Researcher: The target is an AIM24 biogenesis protein from Streptomycetaceae: MIEELGDRWLIRLRGNPVLAVRRTEAALSVTFADEVVLTIAGPALLTEGPATAPGAAAVTGDGWGRLVGSTVLSAVAFKSGALRLVFSTGHHLNVGGAEPGTEASLQKPGVFCWSCRPGGSAMEILGAGD

The starting design is a 73-residue minibinder: NHIDFFEATREQRRDLFLELYKKYDVKDDDELEKATFEEYPSYSEDEKLYIFAVFYNYFQELKANGFDIEYLQ

Predicted complex (target, then binder):
């Protein structure tokens, strides 16, 4: 499930569908299959394509709902504290690194928990899923 | 001749996928990503992931139709 590289953790979520995107007063959550949940309190950038590409368009507001029914193609937690997800729609999601005010987590209960909070980020590997 | 992927038409992107699928004898999603990264070395990592997303959709469609490449035409 989790593969460690020198500068990042690869999170093997390819093919996992987005089931729901929910907004509360405190956070935005993206629910995937297999009990995987992404929760974000603070800044996140969702773009139609690479964030650095010419003509990349930031997705705002209710446009996050376009992710429902798509699947994850790539999930990477950088050791700098940033998280990047790429979806089958071509969307890229970037959650900033260890910036003050950004709190986020991506977790599968009993298997792994990645989190970002003021002061840094952490990857916790809980289960030996094969 | 090279076509800039981000300026390519939908039909050109489909043809690029079919060429890559055949050239690398792609058998699964992981091989598709690897082939994409090898074929497009001048693009940034983020750009390659977008190219991979485009090809991934064609590959899922191809798989769903029994790997019949005529379906994609």
């Amino acid at each position: 499930m989790i593969e460690e590289l020198g500068d990042r953790w690869l999170i093997r979520l390819r093919g996992n569908p987005v089931l729901a995107v929910r907004r509360t007063e405190a956070a935005l959550s993206v629910t995937f299959a297999d009990e995987v949940v992404l929760t974000i309190a603070g800044p996140a950038l969702l773009t139609e394509g690479p964030a650095t590409a010419p003509g990349a368009a930031a997705v705002t507001g209710d446009g996050w709902g376009r992710l429902v029914g798509s699947t994850v193609l790539s999930a990477v937690a950088f050791k700098s504290g940033a998280l990047r997800l790429v979806f089958s729609t071509g969307h890229h999601l970037n959650v900033g690194g260890a910036e003050p005010g950004t709190e986020a987590s991506l977790q599968k209960p009993g298997v792994f928990c990645w989190s970002c909070r003021p002061g840094g980020s952490a990857m916790e590997i809980l289960g030996a899923g094969d | 001749n090279h076509i800039d992927f981000f300026e390519a038409t939908r039909e050109q992107r489909r043809d690029l996928f079919l060429e890559l699928y055949k050239k690398y004898d792609v058998k699964d999603d992981d091989e598709l990503e690897k082939a994409t990264f090898e074929e497009y070395p001048s693009y940034s990592e983020d750009e390659k992931l977008y190219i991979f997303a485009v090809f991934y959709n064609y590959f899922q469609e191809l798989k769903a139709n029994g790997f019949d490449i005529e379906y994609l035409q």

How does it sit?

Modeller: Mainly on its third helix. There, E45 forms salt bridges with target R8 and R84, while D46 pairs with target R84 and rests against P50 and H92. L49 lies on target V86, Y50 on target G49, P50 and G90, F52 on target R14 and L73, and Y56 on target L73 and S88. N57 hydrogen-bonds to the backbone of target S88. From helix 2, D30 and E33 pair with target R14, and loop residue F6 leans on target P50. All structures and binding outcomes here are computed predictions, without experimental support.

Researcher: What is the effect of D46->Y, F52->Q and Y56->I on binding?

Modeller: Negative, and strongly so in the prediction. These helix 3 substitutions remove the charge facing target R84 and both rings on target L73. No reliable pose emerges, and the blame cannot be divided.

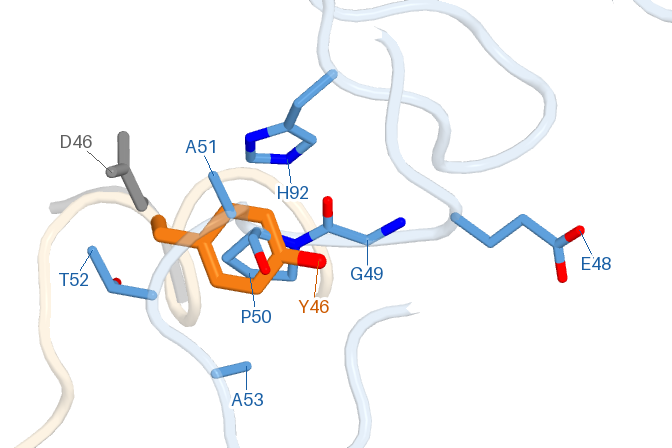
D46->Y overlaid on the earlier pose near target P50, T52 and H92, with the old side chain gray, the new one orange and target residues blue. Here and below, any dashes link polar atoms that lie close in one sampled model; the text counts only contacts that most of the models share.

Researcher: Would dropping the variant with E33->D, D46->K and E47->D mean missing a better binder?

Modeller: No, predicted binding declines steeply, leaving no dependable placement. Lysine puts a positive charge where D46 paired with target R84, and a shorter acid at 33 may struggle to reach target R14. E47 only grazes target P50.

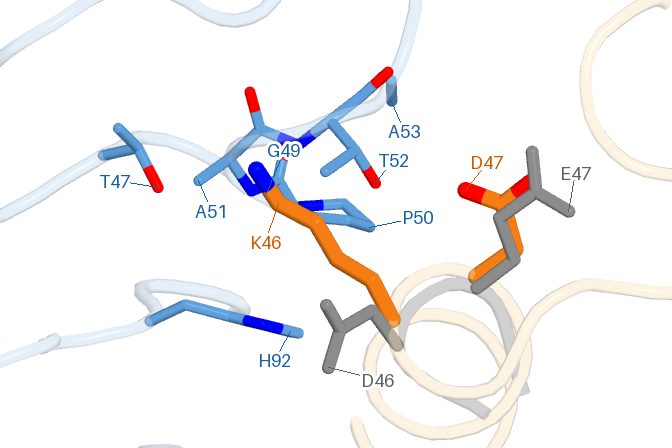
D46->K and E47->D overlaid on the earlier pose near target P50, T52 and H92.

Researcher: True or false: D46->P, Y50->Q and Y56->L make a weaker binder.

Modeller: True, it is modelled as much weaker, with no settled pose. Proline cannot pair with target R84, and the rings covering target P50 and L73 at positions 50 and 56 disappear. Any of these losses could matter.

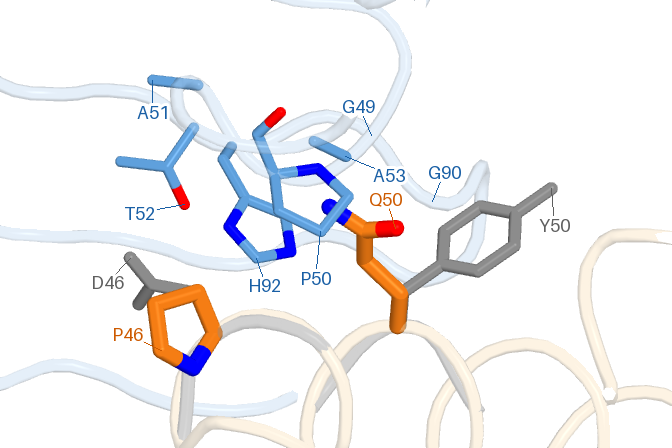
Y50->Q and D46->P overlaid on the earlier pose near target G49, P50, G90 and H92.

Researcher: Explain what D30->R, E45->Y, A53->L and Y56->R do to binding.

Modeller: They severely impair predicted binding, and the pose becomes uncertain. Acids paired with target R14, R8 and R84 go, while arginines arrive at an already positive surface. Leucine may also crowd the spot where A53, on helix 3, skims target L73 and S88.

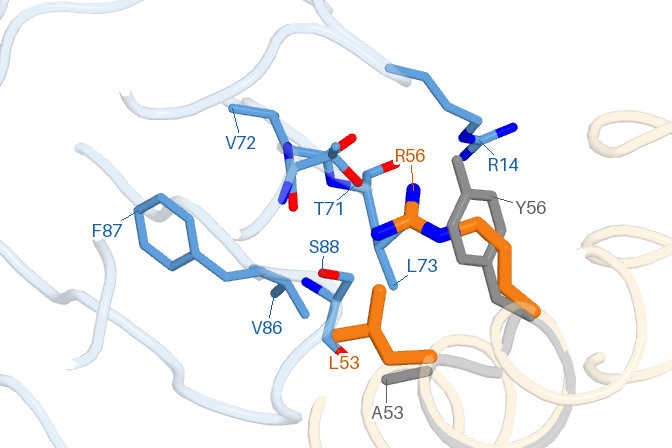
Y56->R and A53->L overlaid on the earlier pose near target R14, L73 and S88.

Researcher: Would D29->P, L49->F and Y56->L give a stronger or weaker candidate?

Modeller: Far weaker, the prediction suggests, with no convincing pose. Phenylalanine may be too bulky for L49's place on target V86, and Y56's ring is lost. Proline could also disturb helix 2, where D29 brushes target R14.

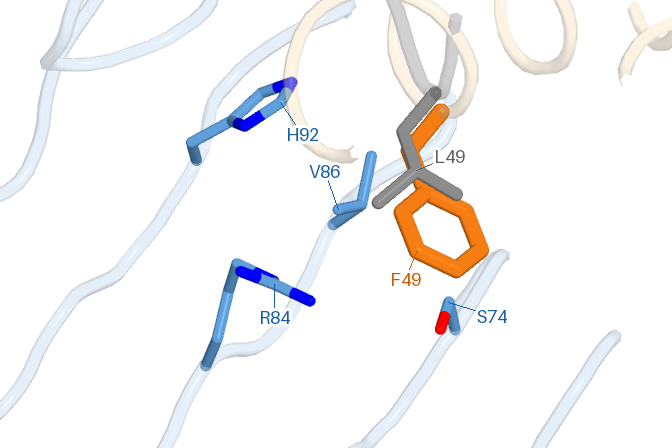
L49->F beside target S74, R84, V86 and H92.

Researcher: What does K48->Q do to binding?

Modeller: Positive, as computed, so this becomes the incumbent, the design later trials build on. Neither side chain at this helix 3 position holds a steady target contact here. Removing a positive charge may suit the target's arginines, but that is inference.

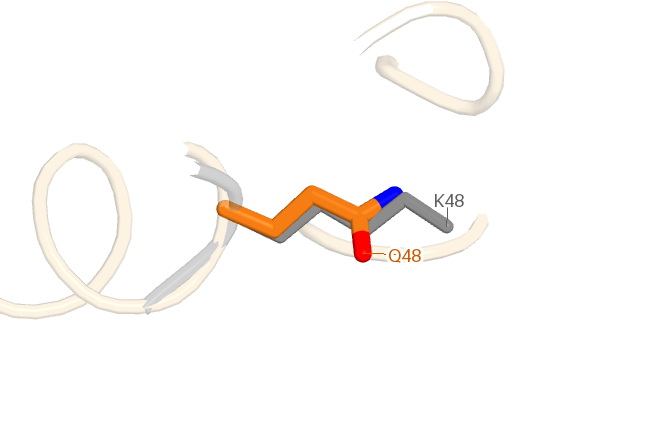
K48->Q, with no target residue near enough to draw.

Researcher: If I drop the variant with F6->D, E33->K, E45->D and F52->H, do I miss a better binder?

Modeller: No, expected binding declines, and the binder sits differently. D6 pairs with target R12, replacing F6's contact with target P50, and H52 lies on that proline instead of target R14 and L73. Positions 33 and 45 lose their salt bridges to target R14, R8 and R84, which may outweigh the new one.

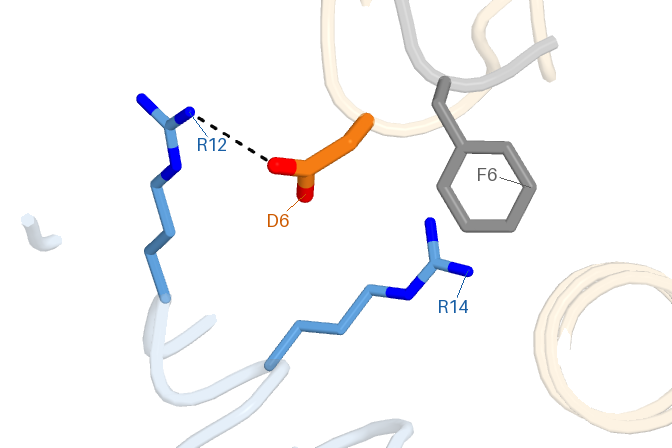
F6->D near target R12 and R14, with the old binder overlaid on the new pose.

Researcher: True or false: E33->Y, D46->S and L49->Q weaken binding.

Modeller: True, greatly, in the prediction, and no trustworthy pose remains. The acids facing target R14 and R84 go, and the leucine against target R84 and V86 turns polar, probably costing both charge pairing and hydrophobic contact.

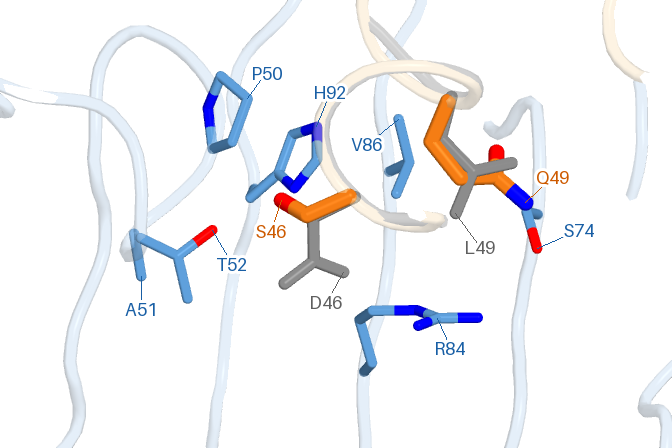
D46->S and L49->Q overlaid on the earlier pose near target P50, R84, V86 and H92.

Researcher: Explain the effect of F6->W, S44->L and Y56->F.

Modeller: They sharply impair modelled binding. Two loop residues grow, F6 on target P50 and S44 at the edge of target T52, while Y56 loses its hydroxyl. Crowding is possible, but without a reliable pose the cause stays open.

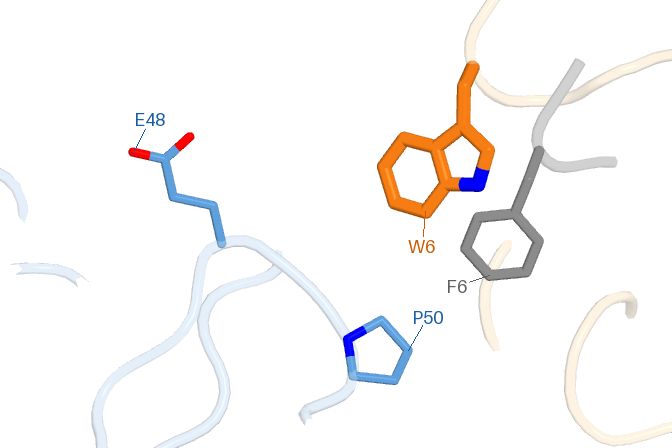
F6->W overlaid on the earlier pose near target E48 and P50.

Researcher: Is the variant with E39->A, Y40->F, E47->A and A53->S a stronger or weaker candidate?

Modeller: Stronger, it seems from the prediction, and all four join Q48 in the incumbent. Position 39 in helix 2 and loop position 40 have no lasting target contact before or after. Position 47 still grazes target P50, and 53 still skims target L73, F87, S88 and G90. The contacts don't explain the gain.

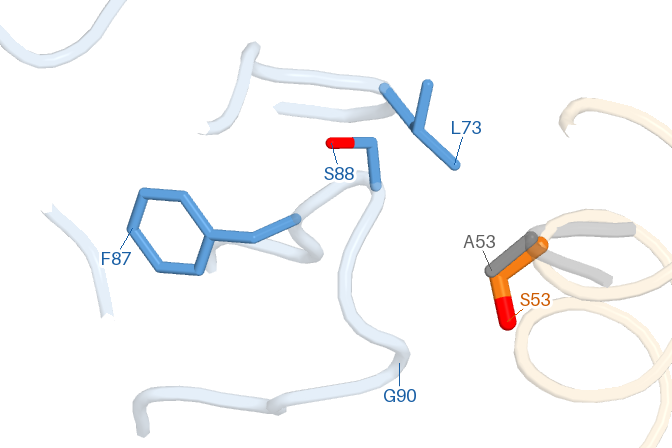
A53->S beside target L73, F87, S88 and G90.

Researcher: A verdict on the effect of L62->I?

Modeller: Neutral, as predicted, so L62 stays. These similar hydrophobic residues on helix 3 both lack steady contact with the target.

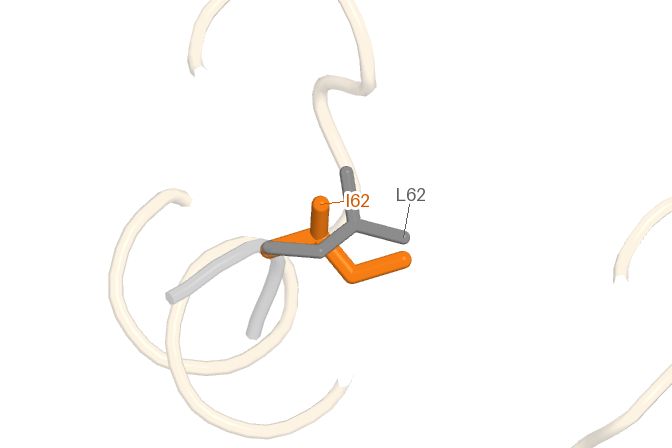
L62->I, with no target residue near enough to draw.

Researcher: Would leaving out the variant with D46->N, Y50->E, F52->E and Y56->Q cost me a better binder?

Modeller: No, computed binding falls a long way, with no credible pose. The charge facing target R84 goes, and three rings on the target's P50 and L73 patches become polar side chains. Added acids apparently cannot make up for that.

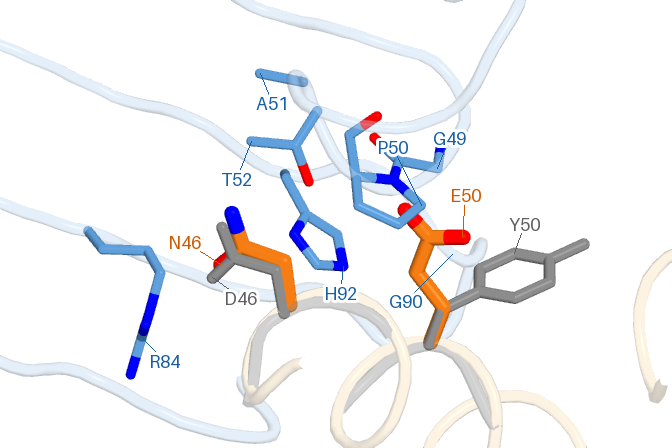
Y50->E and D46->N overlaid on the earlier pose near target P50, R84 and G90.

Researcher: True or false: L49->T makes a weaker binder.

Modeller: True, it is predicted to be far weaker. Leucine touches target R84 and V86, whereas threonine keeps only R84. The pose shifts, separating E45 from target R8 and Y50 from target G49 and G90. New contacts of D29, D30 and E33, with target R14, R12 and S74 respectively, don't compensate. This lone substitution suggests that leucine's hydrophobic reach matters, though threonine also suits helices less well.

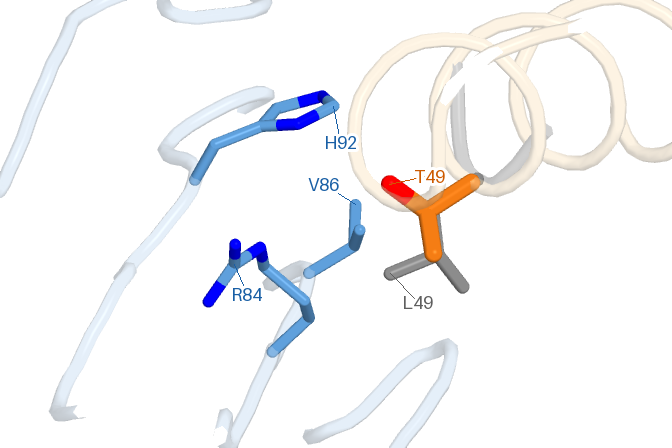
L49->T near target R84, V86 and H92, with the old binder overlaid on the new pose.

Researcher: What do F6->L, L49->R and Y56->W do to binding?

Modeller: They badly impair it in the prediction, leaving the placement unresolved. Arginine at 49 would put a positive charge against target V86 and R84, plausibly a poor match for both. The side chains on target P50 and L73 change size too.

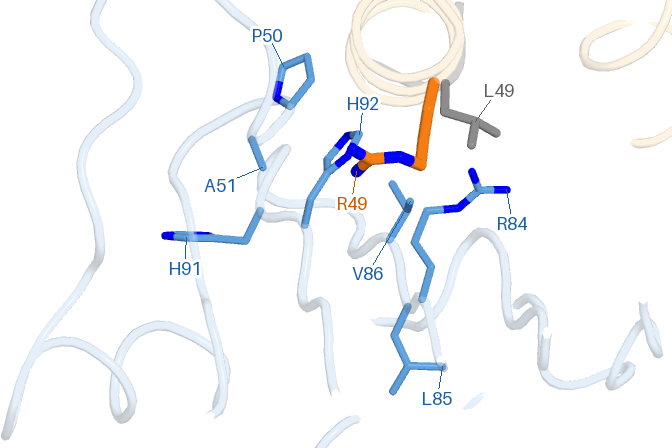
L49->R overlaid on the earlier pose near target R84, V86 and H92.

Researcher: Stronger or weaker with D29->W, D30->W, S44->Q and N57->T?

Modeller: Much weaker is the expectation, with no clear pose. Bulky rings replace the acids near target R14, removing D30's salt bridge. Threonine may miss N57's bond to target S88, and the loop residue near target T52 grows.

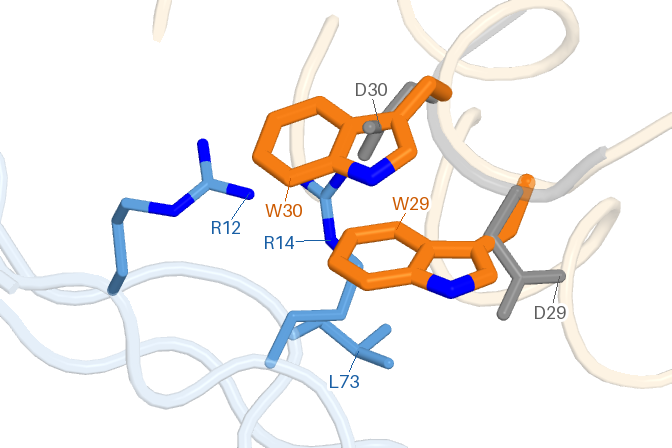
D29->W and D30->W overlaid on the earlier pose near target R12, R14 and L73.

Researcher: What is the effect of H2->N?

Modeller: Neutral, as modelled, so the incumbent stands. Neither residue at this loop position near the binder's N-terminus engages the target consistently.

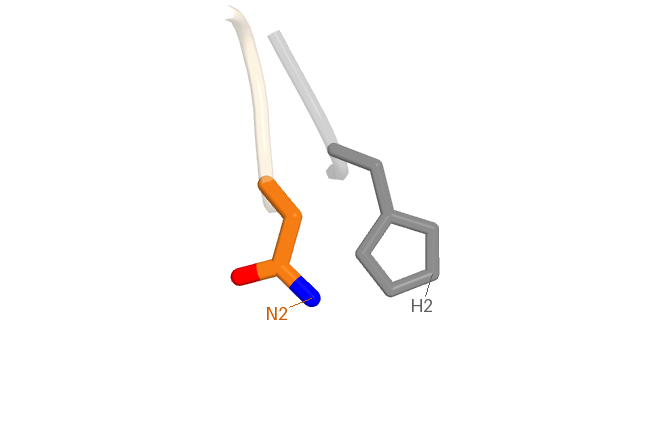
H2->N, with no target residue near enough to draw.

Researcher: Would dropping the variant with H2->N, L20->V and N57->H mean missing a better binder?

Modeller: Yes, keep it; it is predicted to bind better and becomes the incumbent. Position 2 and helix 1 position 20 have no steady target contact either way. H57 gives up the backbone bond to target S88 and only brushes target L73. The pose shifts: D29 settles on target R14, and D30 meets target R12 in a salt bridge. Meanwhile E45 loses its bridge to target R8, D46 its bridge to target R84, and Y50 its contact with target G49. H2->N alone is neutral, which points toward the other two or the combination, but neither is isolated.

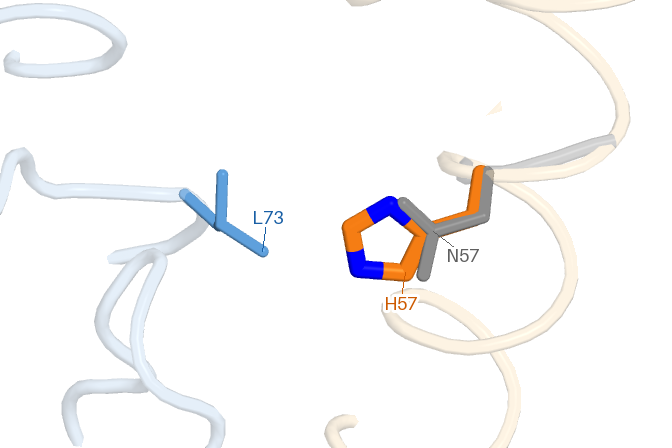
N57->H near target L73, with the old binder overlaid on the new pose.

Researcher: Which design is best overall?

Modeller: That one, predicted to be far better than the start: NNIDFFEATREQRRDLFLEVYKKYDVKDDDELEKATFEAFPSYSEDAQLYIFSVFYHYFQELKANGFDIEYLQ

It carries H2->N, L20->V, E39->A, Y40->F, E47->A, K48->Q, A53->S and N57->H, and its interface is confidently modelled.

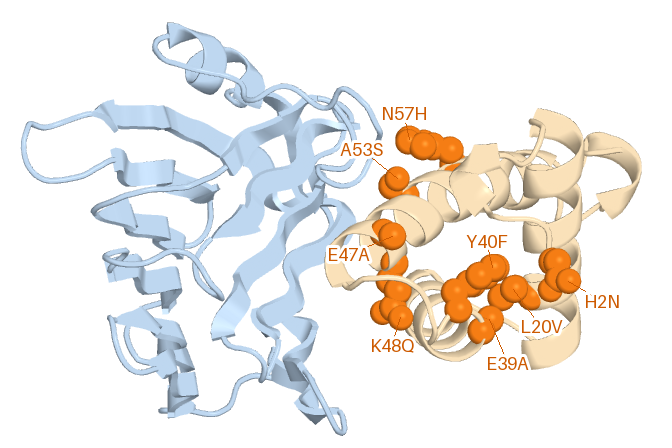
The final complex, with the target pale blue, the binder pale orange and side chains that differ from the start as orange spheres.

Researcher: What does this target want from a binder?

Modeller: The predictions favor a hydrophobic center bordered by acids. Leucine at 49 has the most direct support, and finally nestles among target S74, F78, R84, L85 and V86. Aromatics surround it: F6 and Y50 on target P50, F52 on target R14 and S74, Y56 on target R14 and L73, and F37 on target R8, L10 and V76.

Among the acids, D30 pairs with target R12 and R14, E33 with target R14, and E45 with target R84, while D46 hydrogen-bonds to target A51, T52, H92 and N94. Q48 bonds to target R8, and K34 finds an acidic partner in target E3.

The predictions favor keeping that core and varying its margins, where the gains arise. They disfavor shortening L49 to threonine and, on the less certain evidence of combined substitutions, making it bulky or charged, replacing D46, stripping the aromatic rings, or pointing positive charges at the target's arginines.